# Side-chain substitutions in a minibinder against a halobacterial flagella cluster protein

A site built largely from β-strands poses two chemical problems at once. Its exposed backbone groups need hydrogen-bond partners when water is displaced, and the nonpolar and charged side chains around them need compatible neighbours. The target here, a flagella cluster protein from Halobacteria (possibly one domain of it), presented such a site to a 71-residue minibinder.

Target sequence: MEELDVSEGFDVHEYRYGLKLVKEDRETMHLENRDGEFACPACGKPFGKLFVSEKRTNSFGDPGCPFCLVRTDDELLLLTHPSP

Starting binder sequence: GEKYRLRIDPTPAPEDNIIKIRLTLLDENDRVLFEDELFFKIKRGKSRDIPVATFKKKRLVAIQSLRVSNN

Structure prediction before any mutation:
Amino acid sequence: MEELDVSEGFDVHEYRYGLKLVKEDRETMHLENRDGEFACPACGKPFGKLFVSEKRTNSFGDPGCPFCLVRTDDELLLLTHPSP
Amino acid sequence: GEKYRLRIDPTPAPEDNIIKIRLTLLDENDRVLFEDELFFKIKRGKSRDIPVATFKKKRLVAIQSLRVSNN
Repeated sequence: MEELDVSEGFDVHEYRYGLKLVKEDRETMHLENRDGEFACPACGKPFGKLFVSEKRTNSFGDPGCPFCLVRTDDELLLLTHPSP
Repeated sequence: GEKYRLRIDPTPAPEDNIIKIRLTLLDENDRVLFEDELFFKIKRGKSRDIPVATFKKKRLVAIQSLRVSNN
């Protein structure tokens, strides 16, 4: 199991083999961790969905499950952890 | 290496069931390096433990767990 490497920012092209881009606009991306292949940088567990944002203000609905936050130099990431 | 401090400030937002969280990364001299505002929907009577990891200059500089409650 591979941890998502965000040390140099998130690059979706490096992860296309295991992450499915579901939705994208100019400042945000929504992705799914298809087979739980990648681990969350904050907690080390496989994540379900990944939200990536270049914005400084972000609003979220209720994901209905636990989640982690990761902040890099350029982006905020939210990673969900639904029960298996 | 350099020492950083992540500050996490939860407050109720004016809207029902919305919690505002301000994330602030500070250096050793208490200078603000970044500041984000996050709004989350958290049902009344619920709490969440939110792990927060911060990377700066290509390395992990902090991991903190934040407990946010909507009382």

All structures and outcomes reflect a computed view of the interface, not laboratory measurement.

In the starting model, binder strand 3 paired with the target backbone at R56, N58 and F60, and binder strand 4 paired with it at L69 and R71. Each variant was made from, and compared with, the best design so far, called the template. All mutations were in the binder.

## R to V at position 48

R to V at position 48 probably made no difference to binding, according to the prediction. On binder strand 4, R48 had formed a salt bridge with target D62, hydrogen-bonded to the C65 backbone and rested against P63 and F67. Valine kept no persistent contact, suggesting that these interactions were worth little overall. The starting design remained the template.

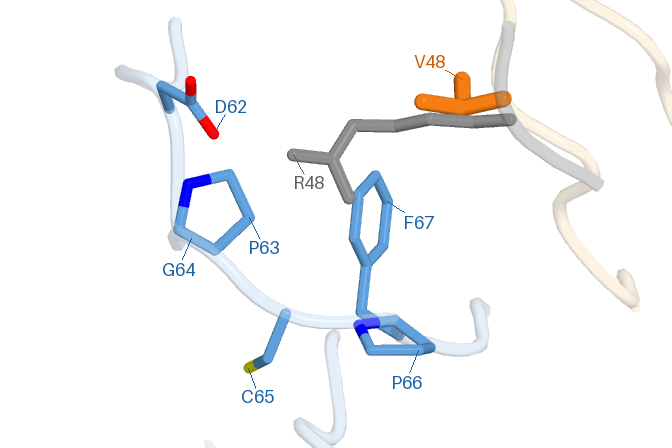
R to V at position 48 beside target residues D62 through F67, with the old side chain in gray, the new one in orange and the target's residues in blue. The close-ups each come from a single predicted structure, whose polar contacts are dashed; the discussion ignores those that don't recur across predictions.

## V to R at position 52 and A to W at position 53

Predicted affinity for this pair was greatly diminished versus the template, and it was discarded. On strand 4, V52 had lain against target L69, while A53 had touched target A42 and made backbone hydrogen bonds with L69 and R71. Neither replacement held a stable contact, and the binder shifted. Binder P51 lost its backbone bond to target L69, and new contacts, including a salt bridge from binder D36 to target R56, did not compensate. Either charge beside a leucine or bulk in a confined space could have disrupted the pairing.

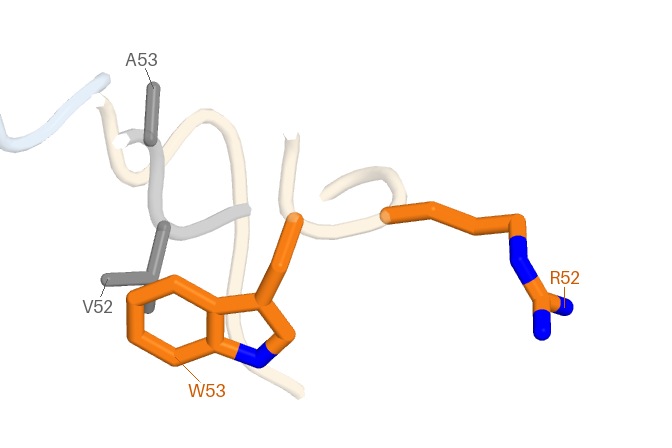
V to R at position 52 and A to W at position 53, with the old binder laid onto the new pose and no target residue near enough to draw.

## E to Y at position 37

The variant with E to Y at position 37 was expected to bind about as tightly as the template, which was kept. Tyrosine preserved this strand 3 residue's backbone hydrogen bonds with target R56 and N58 and added contact with T57. The position appeared to contribute mainly through its backbone.

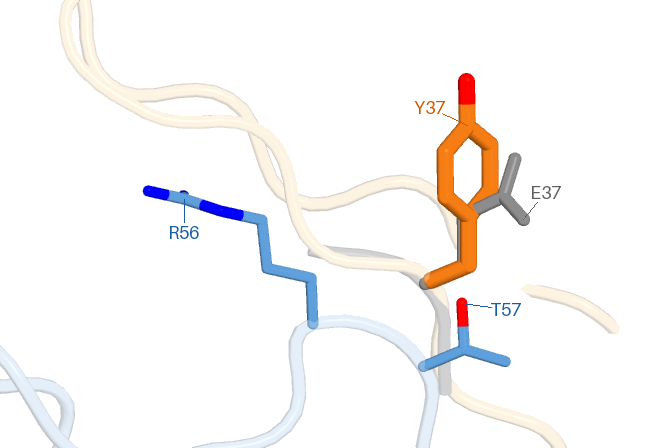
E to Y at position 37, with target R56 and T57.

## F to M at position 39 and F to R at position 55

The computed call for these mutations was that binding was sharply down, and neither was retained. F39, on strand 3, had covered target T57 and S59, and F55, on strand 4, had nestled among target V6, P41 and V70. The variant could not be placed reliably, so its contacts were unknown. Arginine would plausibly suit the nonpolar surroundings of position 55 poorly, although this variant did not separate the two mutations.

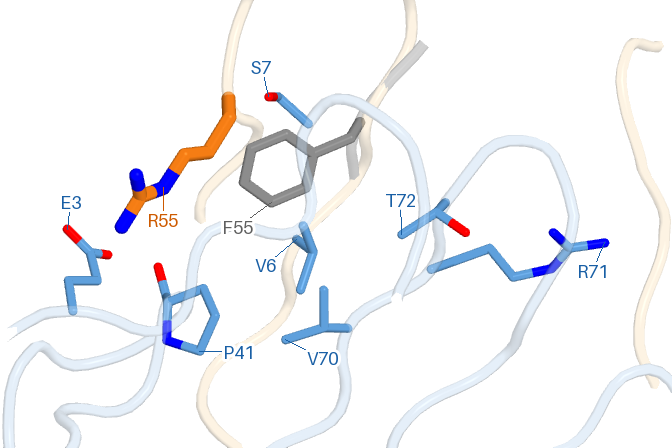
F to R at position 55, laid onto the earlier design's pose, with target E3, V6, S7, P41, V70, R71 and T72.

## E to M at position 35 and A to V at position 53

In the modelled complex, this pair was an affinity-neutral change and was not adopted. Position 35, on strand 3, only grazed target R56 with either residue. V53 kept alanine's contact with target A42 and its backbone bonds to L69 and R71, although binder F55 lost contact with target P41. Position 53 therefore seemed to have room for a modestly larger side chain.

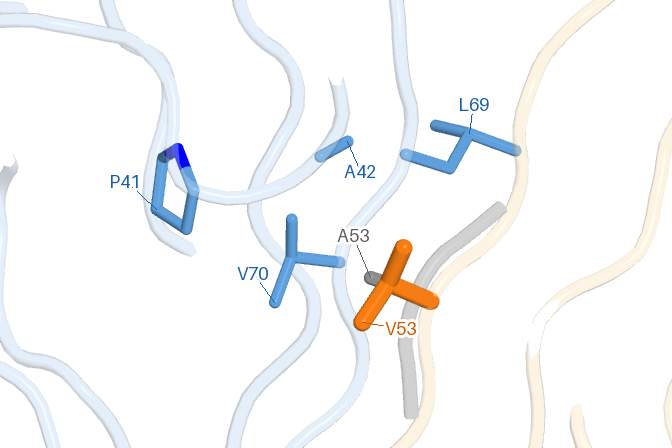
A to V at position 53, with target P41, A42, L69 and V70.

## T to V at position 54

With T to V at position 54 in place, the binder outperformed the template in predicted binding and replaced it. Both residues merely brushed target R71, and binder K57 lost a backbone hydrogen bond to target D73, so the contacts did not explain the gain. Valine exchanges threonine's hydroxyl for a methyl and favors β-structure, which may have steadied strand 4.

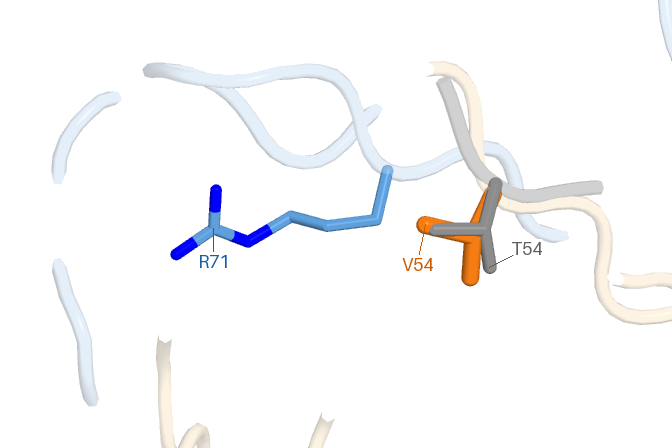
T to V at position 54, with target R71.

## V to I at position 52 and V to D at position 54

Together, these mutations probably impaired binding severely, as modelled, and the template kept both valines. I52 still lay against target L69, D54 still only brushed target R71, and binder K58 lost contact with target S7. Such small differences did not account for the decline. Aspartate is a poor strand former and gained no salt bridge with R71, making it the likelier cause, though it was not tested alone.

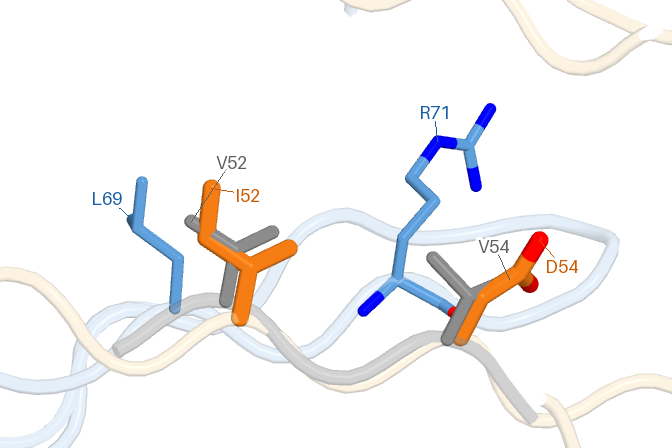
V to I at position 52 and V to D at position 54, with target L69 and R71.

## F to N at position 39

Predicted affinity was retained after F to N at position 39, and the template stood. Asparagine kept the backbone bonds to target N58 and F60 and the contact with S59, while trading contact with T57 for a hydrogen bond to S59. The ring thus appeared dispensable, which pointed further toward position 55 as the source of the earlier loss when both phenylalanines were replaced.

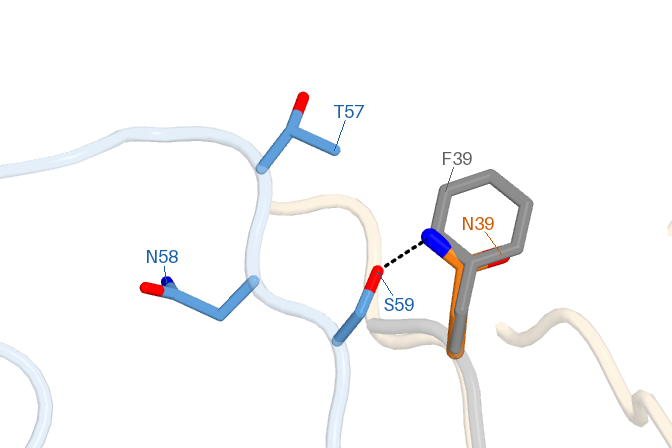
F to N at position 39, with target T57, N58 and S59.

## K to M at position 41 and R to G at position 48

This double variant was expected to bind about as tightly as the template and was not carried forward. On strand 3, M41 kept lysine's contact with target G61 and reached D62, but lost the backbone bond to F60. G48 gave up all of arginine's contacts, while the backbone of binder E35 gained a hydrogen bond to target R56. The salt bridge to target D62 again seemed unnecessary, perhaps because water competes well for exposed charges.

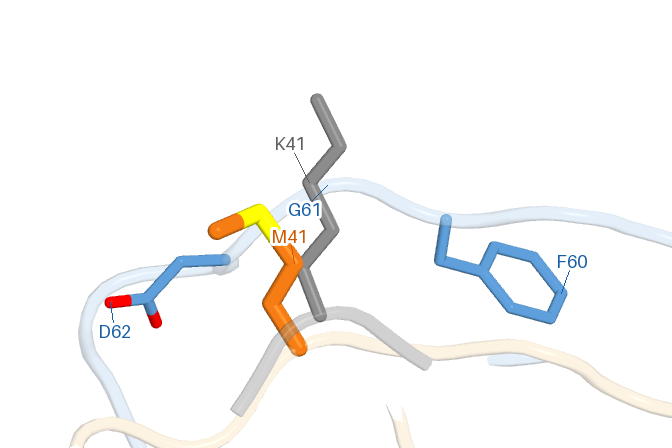
K to M at position 41, with target F60, G61 and D62.

## F to H at position 39 and K to S at position 57

For this pair, the predicted call was flat binding, leaving the template unchanged. Like asparagine, H39 preserved the strand pairing, lost contact with target T57 and hydrogen-bonded to target S59. In the loop after strand 4, binder K57 had only skimmed target S7 and D73, whereas S57 made a backbone hydrogen bond to D73. These polar contacts brought no evident net benefit.

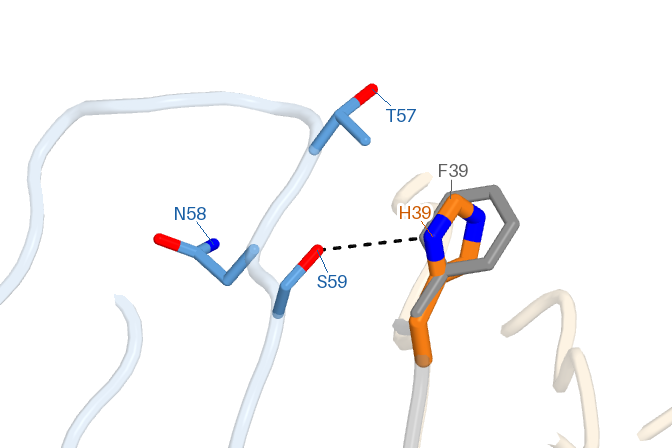
F to H at position 39, with target T57, N58 and S59.

## F to M at position 34

For the binder in complex with the target, F to M at position 34 was computed to be affinity-neutral, and the template kept F34. Both side chains leaned on target R71 from strand 3, suggesting that a flexible thioether could cover the arginine about as well as a ring.

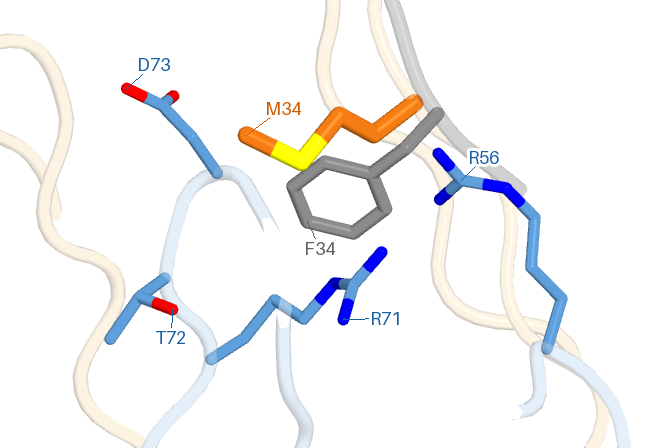
F to M at position 34, with target R56, R71, T72 and D73.

## K to Y at position 56 and K to G at position 58

With both mutations in place, the binder was predicted to outperform the template and succeeded it. K56, on strand 4, had formed a salt bridge with target D73. K58, in the following loop, had formed one with target E8 and a backbone bond with S7. Y56 and G58 made only glancing contact.

Elsewhere, binder V54 settled against target R71, while binder D36 moved its close contact from target R71 to R56 and gained a salt bridge there. This rearrangement may have outweighed the lost charge pairs, but neither mutation could be credited individually.

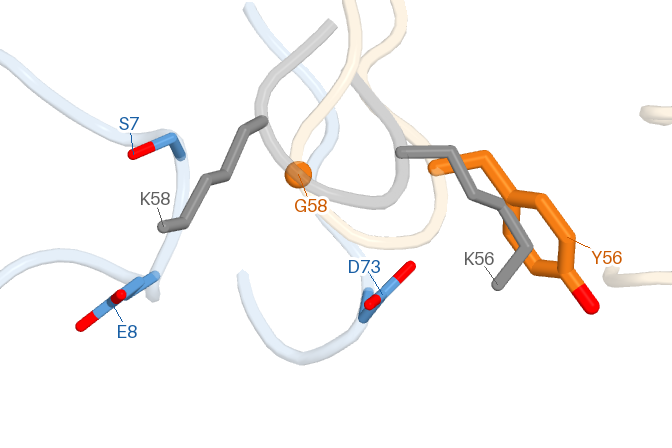
K to Y at position 56 and K to G at position 58, with target S7, E8 and D73.

## P to A at position 51

P to A at position 51 probably left binding unchanged in the prediction, and it was not adopted. On strand 4, alanine kept proline's contact with target C68 and its backbone bond to L69. Binder L38 gained contact with target L69 and L76, and binder F40 with target L78. In exchange, binder R48 lost its bond to target C65, and binder I50 its contact with target C68.

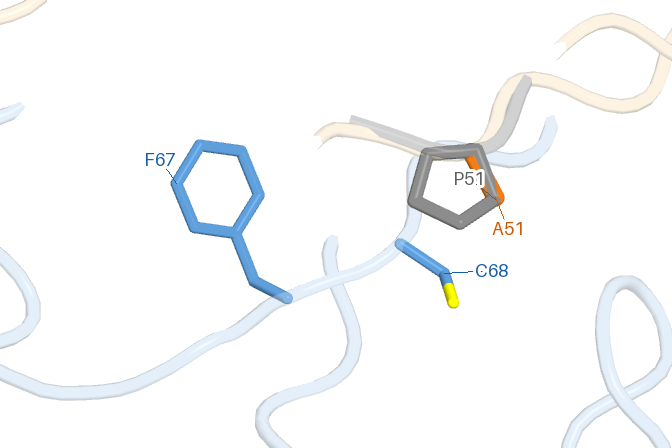
P to A at position 51, with target F67 and C68.

## P to T at position 51

Predicted affinity improved with P to T at position 51, and this variant became the template. Threonine kept the contacts with target C68 and L69 and added a backbone hydrogen bond with F67. The changes elsewhere matched those seen with alanine, so they could not by themselves explain the gain. Nor could proline's removal alone, since alanine also restores a backbone NH. Threonine's β-branching may have better favored the extended shape needed for longer pairing.

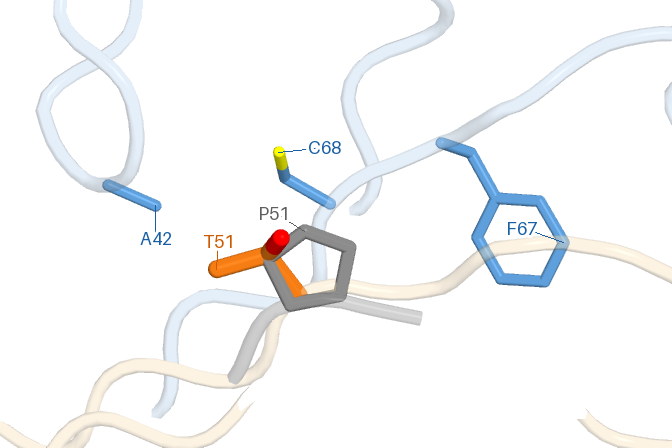
P to T at position 51, with target A42, F67 and C68.

## D to Q at position 16 and F to M at position 34

The variant carrying both mutations was expected to bind more tightly than the template and took its place. Loop position 16 had no lasting target contact before or after. F34 had touched target R56 and R71, whereas M34 touched R71 and D73. Target D62 also gained a backbone bond with binder K41 and contact with binder I42. M34 alone had been neutral on an earlier template, so the gain could have reflected Q16, the changed background or the combination.

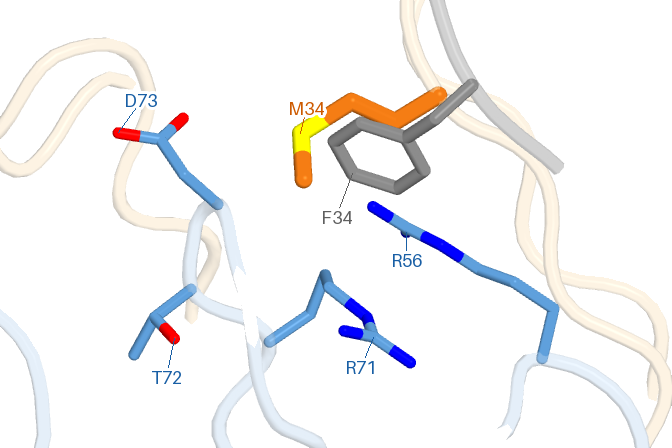
F to M at position 34, with target R56, R71, T72 and D73.

## F to L at position 55

The computed call for F to L at position 55 was flat binding, and F55 stayed. Leucine kept the contact with target V6 and the backbone bond to R71, but no longer reached P41, V70 or T72. A smaller nonpolar side chain apparently sufficed.

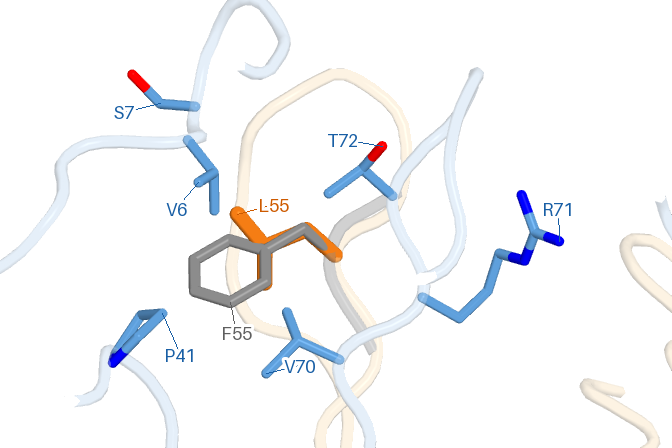
F to L at position 55, with target V6, S7, P41, V70, R71 and T72.

## I to V at position 50 and I to F at position 63

In the modelled complex, this pair was affinity-neutral and was not retained. V50, on strand 4, still met target F67 and L69, and F63, on strand 5, still met target A42. Binder T51 regained contact with target C68, while binder F55 lost contact with target T72. Both positions seemed tolerant of a change in nonpolar size.

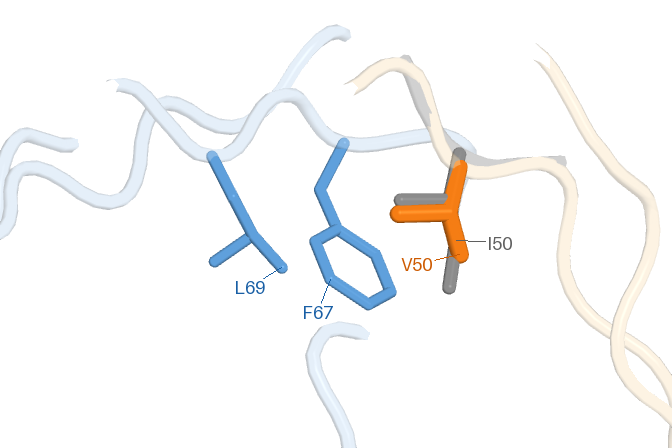
I to V at position 50, with target F67 and L69.

## The final design and the target's preferences

The best design overall was the template formed by D to Q at position 16 and F to M at position 34. It also carried P to T at position 51, T to V at position 54, K to Y at position 56 and K to G at position 58. Its predicted binding was far better than that of the start, and its interface was modelled with confidence.

Final binder sequence: GEKYRLRIDPTPAPEQNIIKIRLTLLDENDRVLMEDELFFKIKRGKSRDITVAVFYKGRLVAIQSLRVSNN

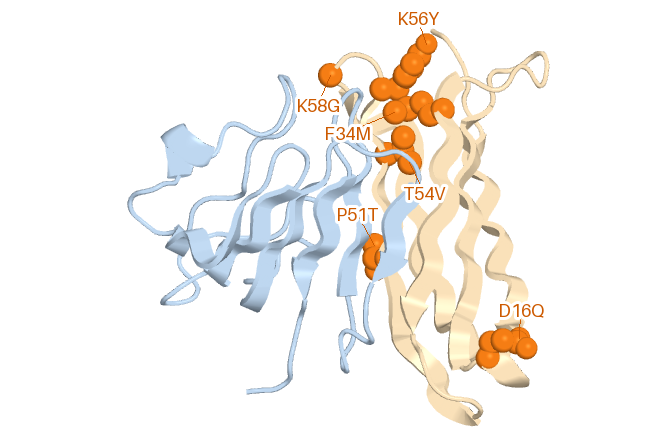
The final complex, with the target in pale blue, the binder in pale orange and side chains that differ from the start as orange spheres.

The predictions favored a binder that paired two strands with the target backbone, through positions 37, 39 and 41 and positions 49, 51, 53 and 55. Nonpolar binder residues L38, F40, I50 and V52 together covered target F60, F67, L69, L76 and L78, while binder D36 formed salt bridges with target R56 and R71. Positions 36, 38 and 40 were never varied, so their importance was inferred from contacts alone.

Along binder strand 4, the predictions favored β-branched residues, T at 51 and V at 54, and accepted A or V at 53 and F or L at 55. Positions 37, 39 and 48 tolerated quite different side chains, and the salt bridges from positions 48, 56 and 58 appeared dispensable. The large predicted losses all came from paired mutations, so the advice on what to avoid remained an inference: charge at binder positions 52, 54 or 55, and a bulky ring at 53.